# A minibinder against a tetratricopeptide repeat protein

The starting design is a helical, 71-residue minibinder that sits against the helices and loops of a tetratricopeptide repeat protein.

Target: MKKILILTAFALGSLAAAQDTTTTTTSTDTTAAPAMMGPESMTPEENFAKAQEYATQADVAYPVPFYDRTLWKSAVDSAYYASAGATDNRDYMAYLGQLYTKTQWWINAFNVWSKMDDLTDAEKDWASLSAAKLAYIALNRGDTETARAYVNKGMEWKSTPSLAAISARLQ

Starting binder: MTLEDLIEAFKEYFENPEEFEESNLVKYYKEFKKEKDPDLTDEEIFEIFMAMDFDDFEELFEQLKEYVESR

Predicted structure:
């Protein structure tokens, strides 16, 4: 096992191109788009490039993913609009799922992976992690019905020791 | 463990989801929690860890950093 596909996706040529770009903070306000600002007024391809640029800057500035929440949130937001604007683009959707996983937006991660078919082995690991996390969160608040639903879906993707253990507790 | 070990453990945890039960971060967390609350079982500690959200991990990093620096 090596780095997770999140890192592999970041290492793809688009991440390298984004690392050379310095457009981090200025482009959200004053482009040719009039009073419409941010990713809602950008093409899916522009949003995808911005997402990678923001994620690269966040990772460089803070090697652990939770220290620069503004850059990580910007990356996620840009990735969201890229996927929303090109709903048939599997690569954009998978990238969004990876960013939701990396930033631990577990519900959003789970929902993205649930919409996708034919997950790769790495994507199954991320999807099953999101399911396990949501199941444990539900157990912590006493919501066994929700926990069971997450465990069942997670096991459809990939059985893991955590999912099996939660499943056994819920019998 | 050093601060660099701790940073790498966080990075590895988020980069290797297939190892979330056997990660170095979980191991360091168990060591920390056993010292702070020795009555917790390994299962209870793991459940607390797995229920953490993003903000919890920010706080955990600072707690583990302090723990490492105090030893």
């Amino acid at each position: 096992m090596k780095k997770i596909l999140i890192l592999t996706a970041f290492a793809l040529g688009s991440l390298a191109a984004a690392q050379d770009t310095t457009t981090t903070t200025t482009s959200t306000d004053t482009t040719a788009a009039p009073a419409m600002m941010g990713p809602e007024s950008m093409t899916p391809e522009e949003n995808f490039a911005k997402a990678q640029e923001y994620a690269t800057q966040a990772d460089v500035a803070y090697p652990v993913p939770f220290y620069d929440r503004t850059l990580w949130k910007s990356a996620v937001d840009s990735a969201y609009y890229a996927s929303a604007g090109a709903t048939d683009n599997r690569d954009y959707m998978a990238y969004l799922g990876q960013l939701y996983t990396k930033t631990q937006w577990w519900i959003n991660a789970f929902n993205v992976w649930s919409k996708m078919d034919d997950l790769t082995d790495a994507e199954k690991d991320w999807a099953s992690l999101s399911a396990a996390k949501l199941a444990y969160i539900a157990l912590n608040r006493g919501d066994t019905e929700t926990a069971r639903a997450y465990v069942n879906k997670g096991m459809e993707w990939k059985s893991t020791p955590s999912l099996a253990a939660i499943s056994a507790r819920l019998q | 463990m050093t601060l660099e070990d701790l940073i790498e453990a966080f990075k590895e945890y988020f980069e290797n989801p297939e190892e979330f039960e056997e990660s170095n971060l979980v191991k360091y967390y168990k060591e920390f929690k056993k010292e702070k609350d020795p009555d917790l079982t390994d299962e209870e500690i793991f459940e607390i860890f797995m229920a953490m959200d993003f903000d919890d991990f920010e706080e955990l990093f600072e707690q583990l950093k302090e723990y490492v620096e105090s030893r």

Binder helix 1 lies along target P63, V64 and Q104, and the following loop reaches target L129 and S162. Helix 3 covers target Y136, while helix 4 meets target F66 and R69. Nothing was measured: all structures and outcomes here are computed predictions.

Each variant is compared with the parent sequence, the best design so far, and only changes that improve on it are kept.

## The loop and helix 3

Problem: Binder F20, in the loop, rests on target L129. What does F20Y do?

Solution: It gives a predicted gain and is kept. Tyrosine retains target L129, reaches A132 and hydrogen-bonds to T160, so its hydroxyl probably anchors the loop.

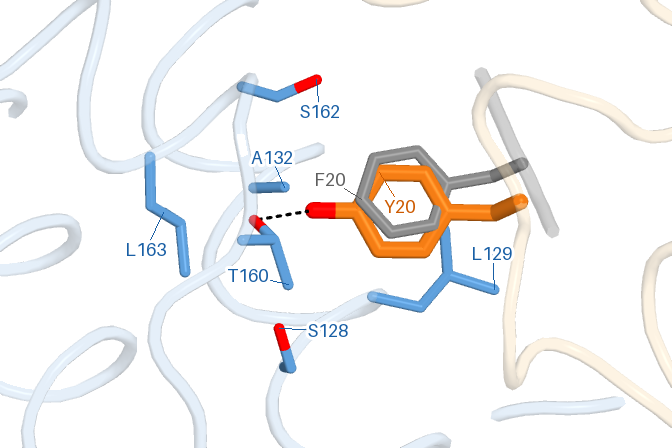
F20Y near target L129, A132 and T160, with the old side chain gray, the new orange and target residues blue. In every panel, a dashed line is a polar contact in that particular model; a bond that most other predictions lack is treated as absent in the text.

Problem: In binder helix 3, F49 grazes target K133, and M50 lies against target K133 and Y136. How does F49I/M50L fare?

Solution: The calculation strongly disfavors it and finds no reliable placement. Branched leucine may fit poorly where flexible methionine lay, but either change could be responsible.

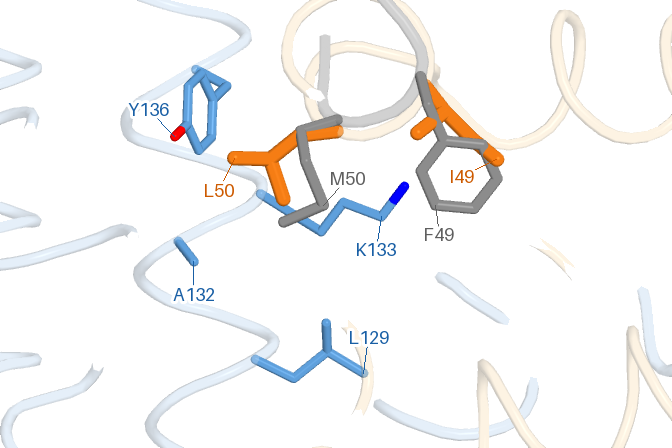
F49I/M50L overlaid on the parent's pose, near target K133 and Y136.

Problem: Binder loop residue E18 touches target D125, another negative charge. What follows from E18K?

Solution: The prediction is essentially unchanged, so E18 stays. Lysine still touches target D125, and its backbone hydrogen-bonds to target K158. The charge repulsion apparently costs little.

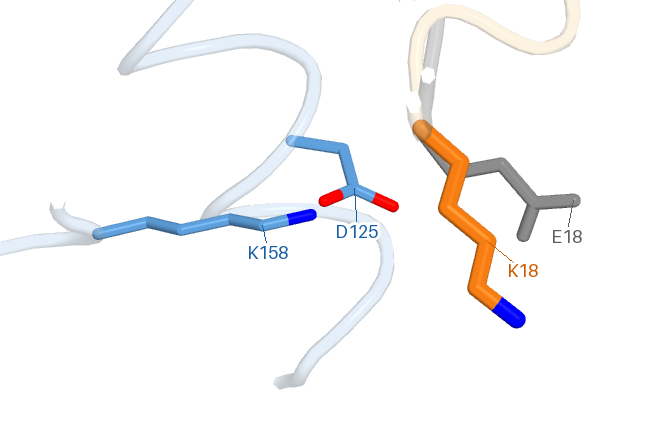
E18K beside target D125 and K158.

Problem: Binder loop residue E21 touches target P161 and hydrogen-bonds to the side chain and backbone of target S162. What about E21M?

Solution: A loss is predicted, and the binder's placement becomes uncertain. Methionine cannot reproduce the carboxylate's hydrogen bonds, a likely cause.

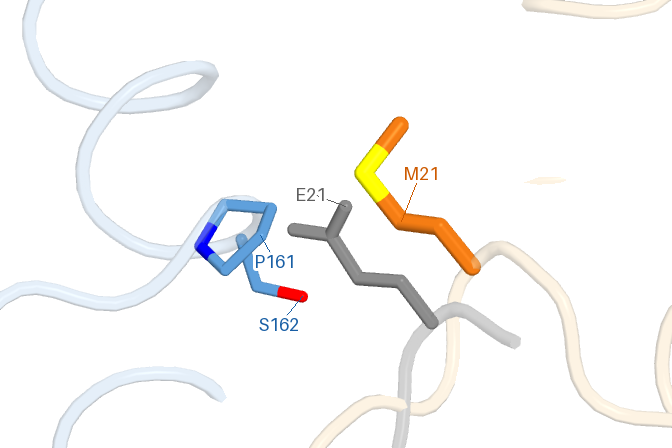
E21M beside target P161 and S162.

Problem: Binder Y20 contacts target L129 and A132 and hydrogen-bonds to T160. How does Y20I compare?

Solution: It is disfavored by the calculation. Isoleucine keeps only target L129, presumably lacking the reach and hydroxyl for more. A new contact between binder F14 and target F66 does not compensate.

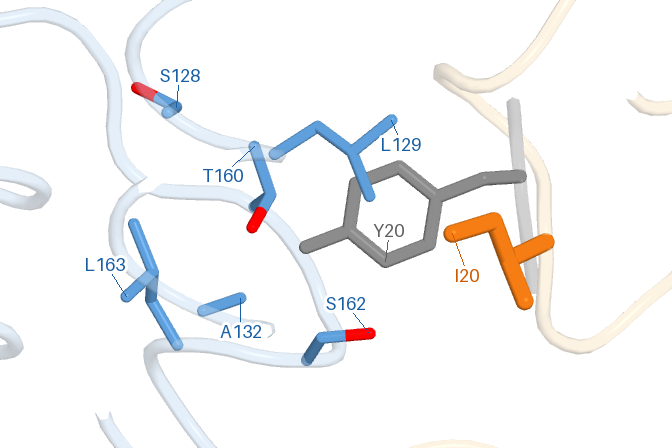
Y20I near target L129, A132 and T160.

Problem: Binder F46, in helix 3, leans on target Y136. What happens with F46A?

Solution: The result is a predicted loss. Alanine makes no lasting contact, and the binder loop loses hydrogen bonds to target T160 and the S162 backbone, although others form to target Q104 and W126. The ring may help position the whole binder.

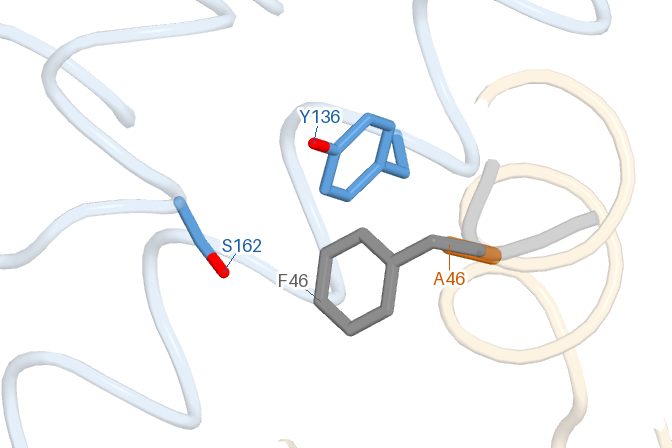
F46A near target Y136 and S162.

## Helix 1 and the surrounding contacts

Problem: Binder E15, in helix 1, forms a salt bridge with target K102 but lies near acidic target D59. Binder F49 skims target K133. What does E15N/F49L do?

Solution: It brings a large predicted gain, and both changes join the parent sequence. N15 hydrogen-bonds to target K102, L49 remains peripheral, and binder Y13 gains a hydrogen bond to target K133. A neutral amide plausibly relieves repulsion from D59, though the two contributions cannot be separated.

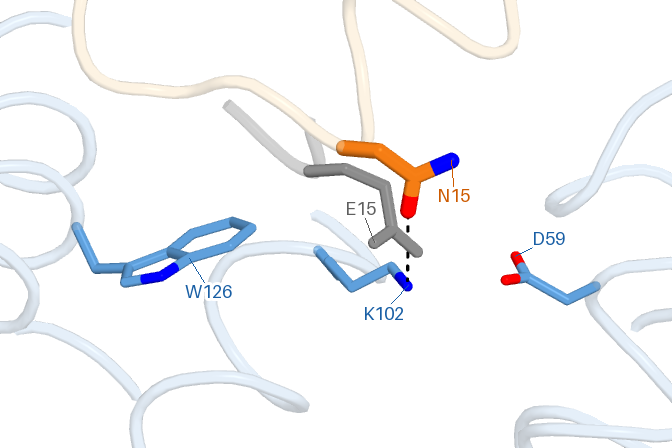
E15N near target D59 and K102.

Problem: Binder loop residue P17 nestles against target D125, W126 and L129. What is the effect of P17A?

Solution: The calculation disfavors it. Alanine touches the same residues, so the contacts offer no explanation; proline's rigidity may hold the loop in shape.

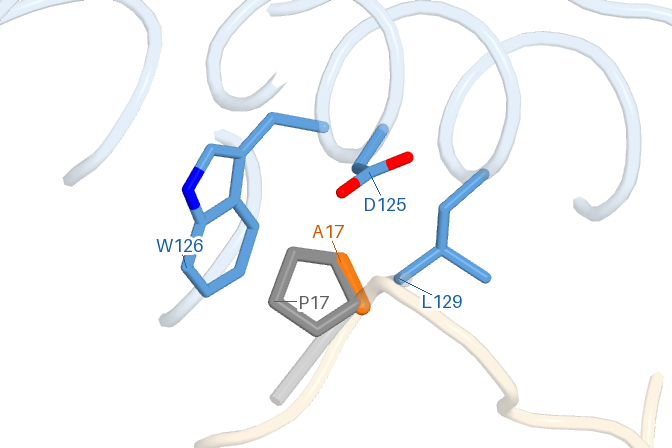
P17A against target D125, W126 and L129.

Problem: Binder N15 hydrogen-bonds to target K102, while binder F54, in helix 4, contacts target F66, R69 and Q104. How does N15E/F54Y fare?

Solution: A large loss is predicted. E15 regains its salt bridge and Y54 adds a hydrogen bond to the target F66 backbone, but binder Y20 loses packing against target T160. Renewed repulsion or an awkwardly placed hydroxyl could be to blame.

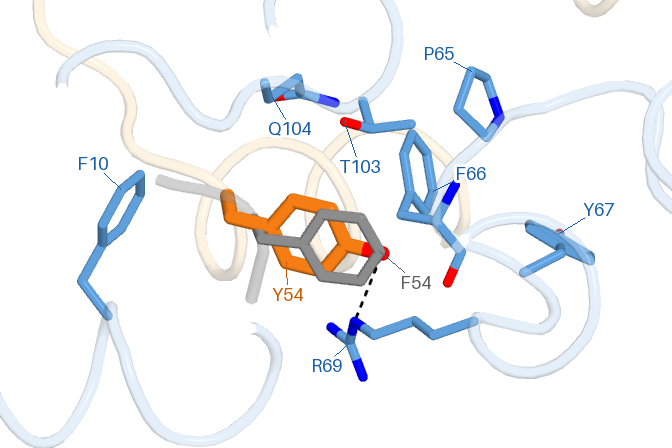
F54Y near target F66, R69 and Q104.

Problem: In binder helix 1, F10 covers target V64 and F66, and F14 meets target Q104. What comes of F10P/F14Y?

Solution: This variant is strongly disfavored by the calculation. Y14 hydrogen-bonds to target Q104 and reaches P65 and W106, but P10 hardly reaches target V64, and binder Y13 loses its bond to target K133. Proline, lacking a backbone amide hydrogen, may disturb the helix and mask any effect of Y14.

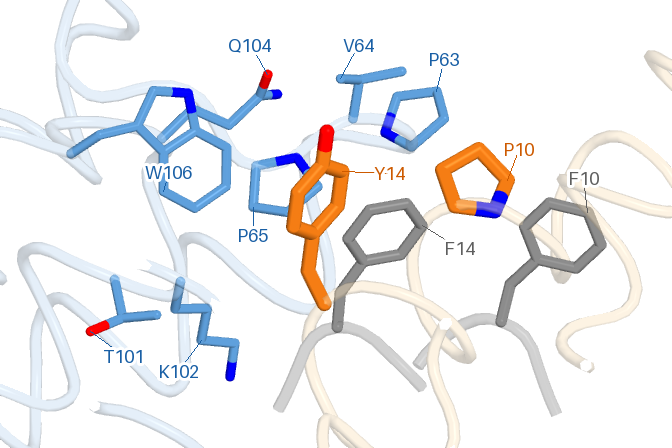
F10P/F14Y near target V64, P65, Q104 and W106.

## Contacts around target L129, K133 and Y136

Problem: Binder M50 lies against target K133 and Y136. What does M50D do?

Solution: The predicted loss is large, with no dependable pose. Despite the nearby lysine, this spot seems to need a long nonpolar chain, and burying a carboxylate is generally costly.

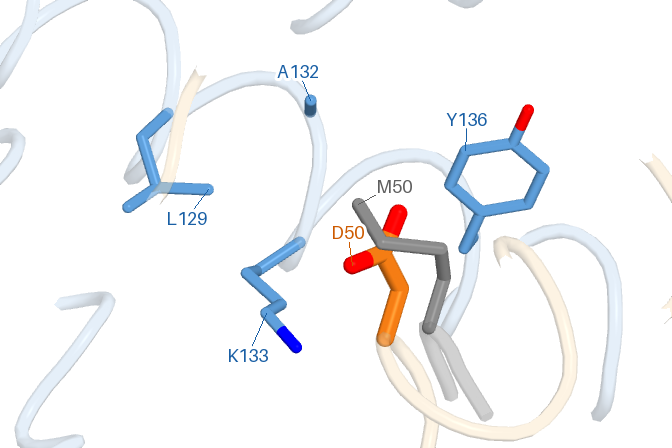
M50D overlaid on the parent's pose, near target K133 and Y136.

Problem: In helix 1, binder Y13 touches and hydrogen-bonds to target K133, and binder F14 meets target Q104. What about Y13P/F14I?

Solution: The calculation heavily disfavors the pair. P13 has no stable contact, I14 touches target K102 instead, and binder Y20 lets go of target T160. Helix distortion and the missing rings may both contribute.

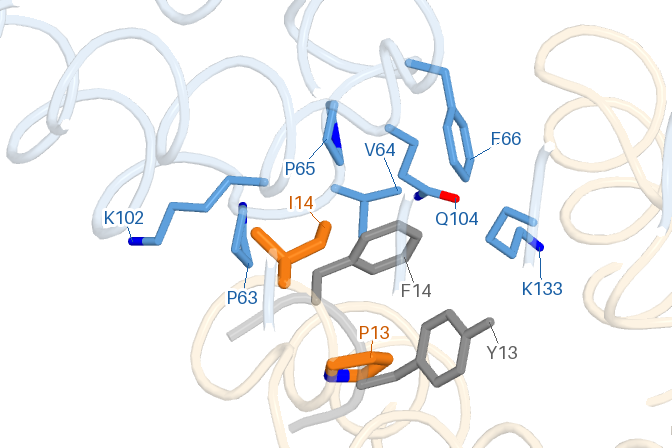
Y13P/F14I near target K102, Q104 and K133.

Problem: Binder Y20 now contacts target L129 and S162 and hydrogen-bonds to T160. How does Y20L compare?

Solution: It produces a large predicted loss. Like isoleucine, leucine retains only target L129, suggesting that hydrophobicity alone is insufficient.

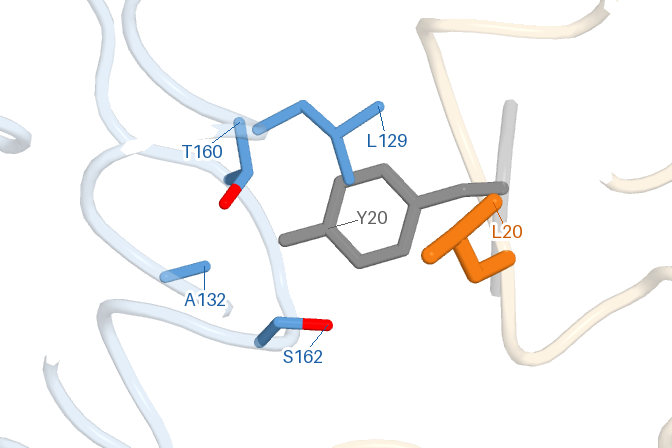
Y20L near target L129, T160 and S162.

Problem: Binder A51, in helix 3, touches target Y136 and N140. What follows from A51M?

Solution: The change is favored by the calculation and carried forward. Methionine keeps those partners and adds target I137, while binder F54 gains target W72 and T103. The longer chain probably covers nonpolar surface beyond alanine's reach.

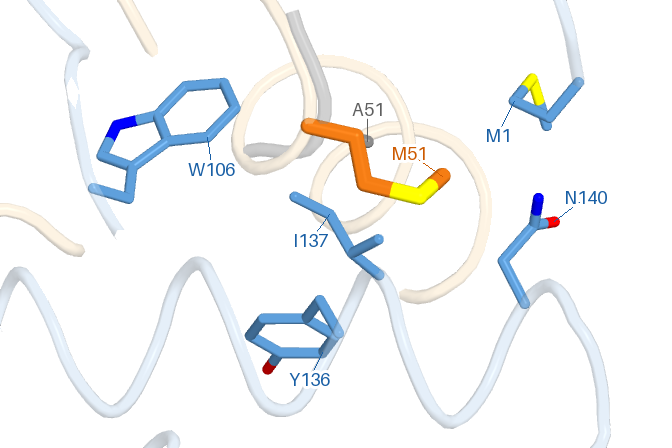
A51M near target Y136, I137 and N140, with the old binder overlaid on the new pose.

Problem: Binder Y20 still spans target L129, T160 and S162. What happens with Y20F?

Solution: A large predicted loss follows. The binder shifts, F20 touches target L129 and K133, and binder M51 leaves target I137. Only the hydroxyl is removed, which supports an anchoring role for its bond to target T160.

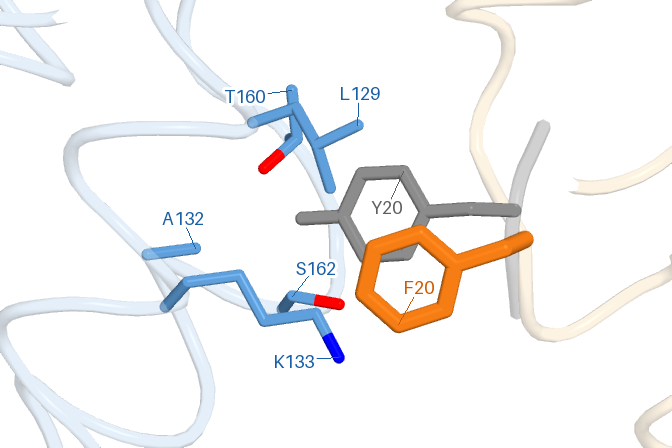
Y20F near target L129, K133 and T160.

## Helices 1 and 4

Problem: Binder F10 rests on target V64 and F66, while binder E59, in helix 4, has no persistent target contact. What does F10H/E59N do?

Solution: The calculation strongly disfavors it. The binder moves, H10 keeps target F66 but loses V64, and N59 stays out of contact. Polar histidine on a hydrophobic patch is the likelier cause, although E59N may contribute.

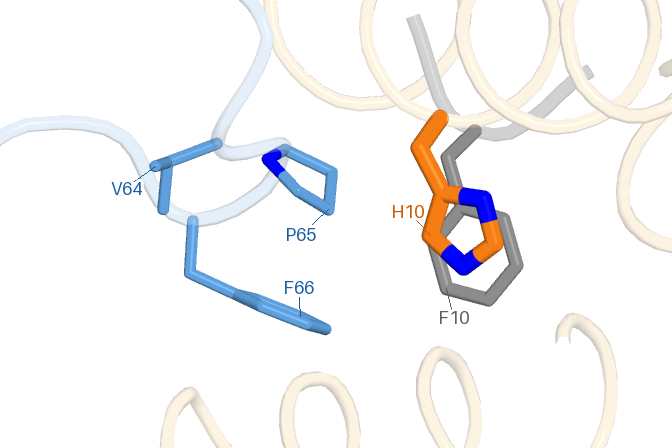
F10H near target V64, P65 and F66.

## The interface as a whole

The best design carries E15N/F20Y/F49L/A51M, a large predicted gain over the start, with a confidently modelled interface.

Final binder: MTLEDLIEAFKEYFNNPEEYEESNLVKYYKEFKKEKDPDLTDEEIFEILMMMDFDDFEELFEQLKEYVESR

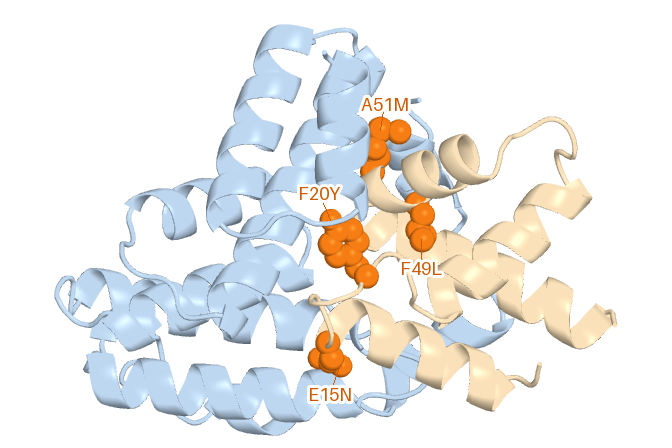
The final complex, with the target pale blue, the binder pale orange and changed side chains as orange spheres.

In the binder loop, the predictions favor proline at 17, tyrosine at 20 bonding to target T160, and glutamate at 21 bonding to target S162. Around target Y136, they favor sizable nonpolar side chains: phenylalanine at 46 and methionine at 50 and 51. Neutral asparagine at 15, facing target D59 and K102, is favored together with leucine at 49.

Binder aromatics F10, F14, F54, F57 and F61 cover the region around target V64 and F66, binder Y13 bonds to target K133, and binder acids E47, D55 and E58 pair with target arginines, though none of these is tested alone. The predictions argue against removing the hydroxyl at 20, shrinking 46 or placing an acid at 50 and, less directly, against prolines within helix 1.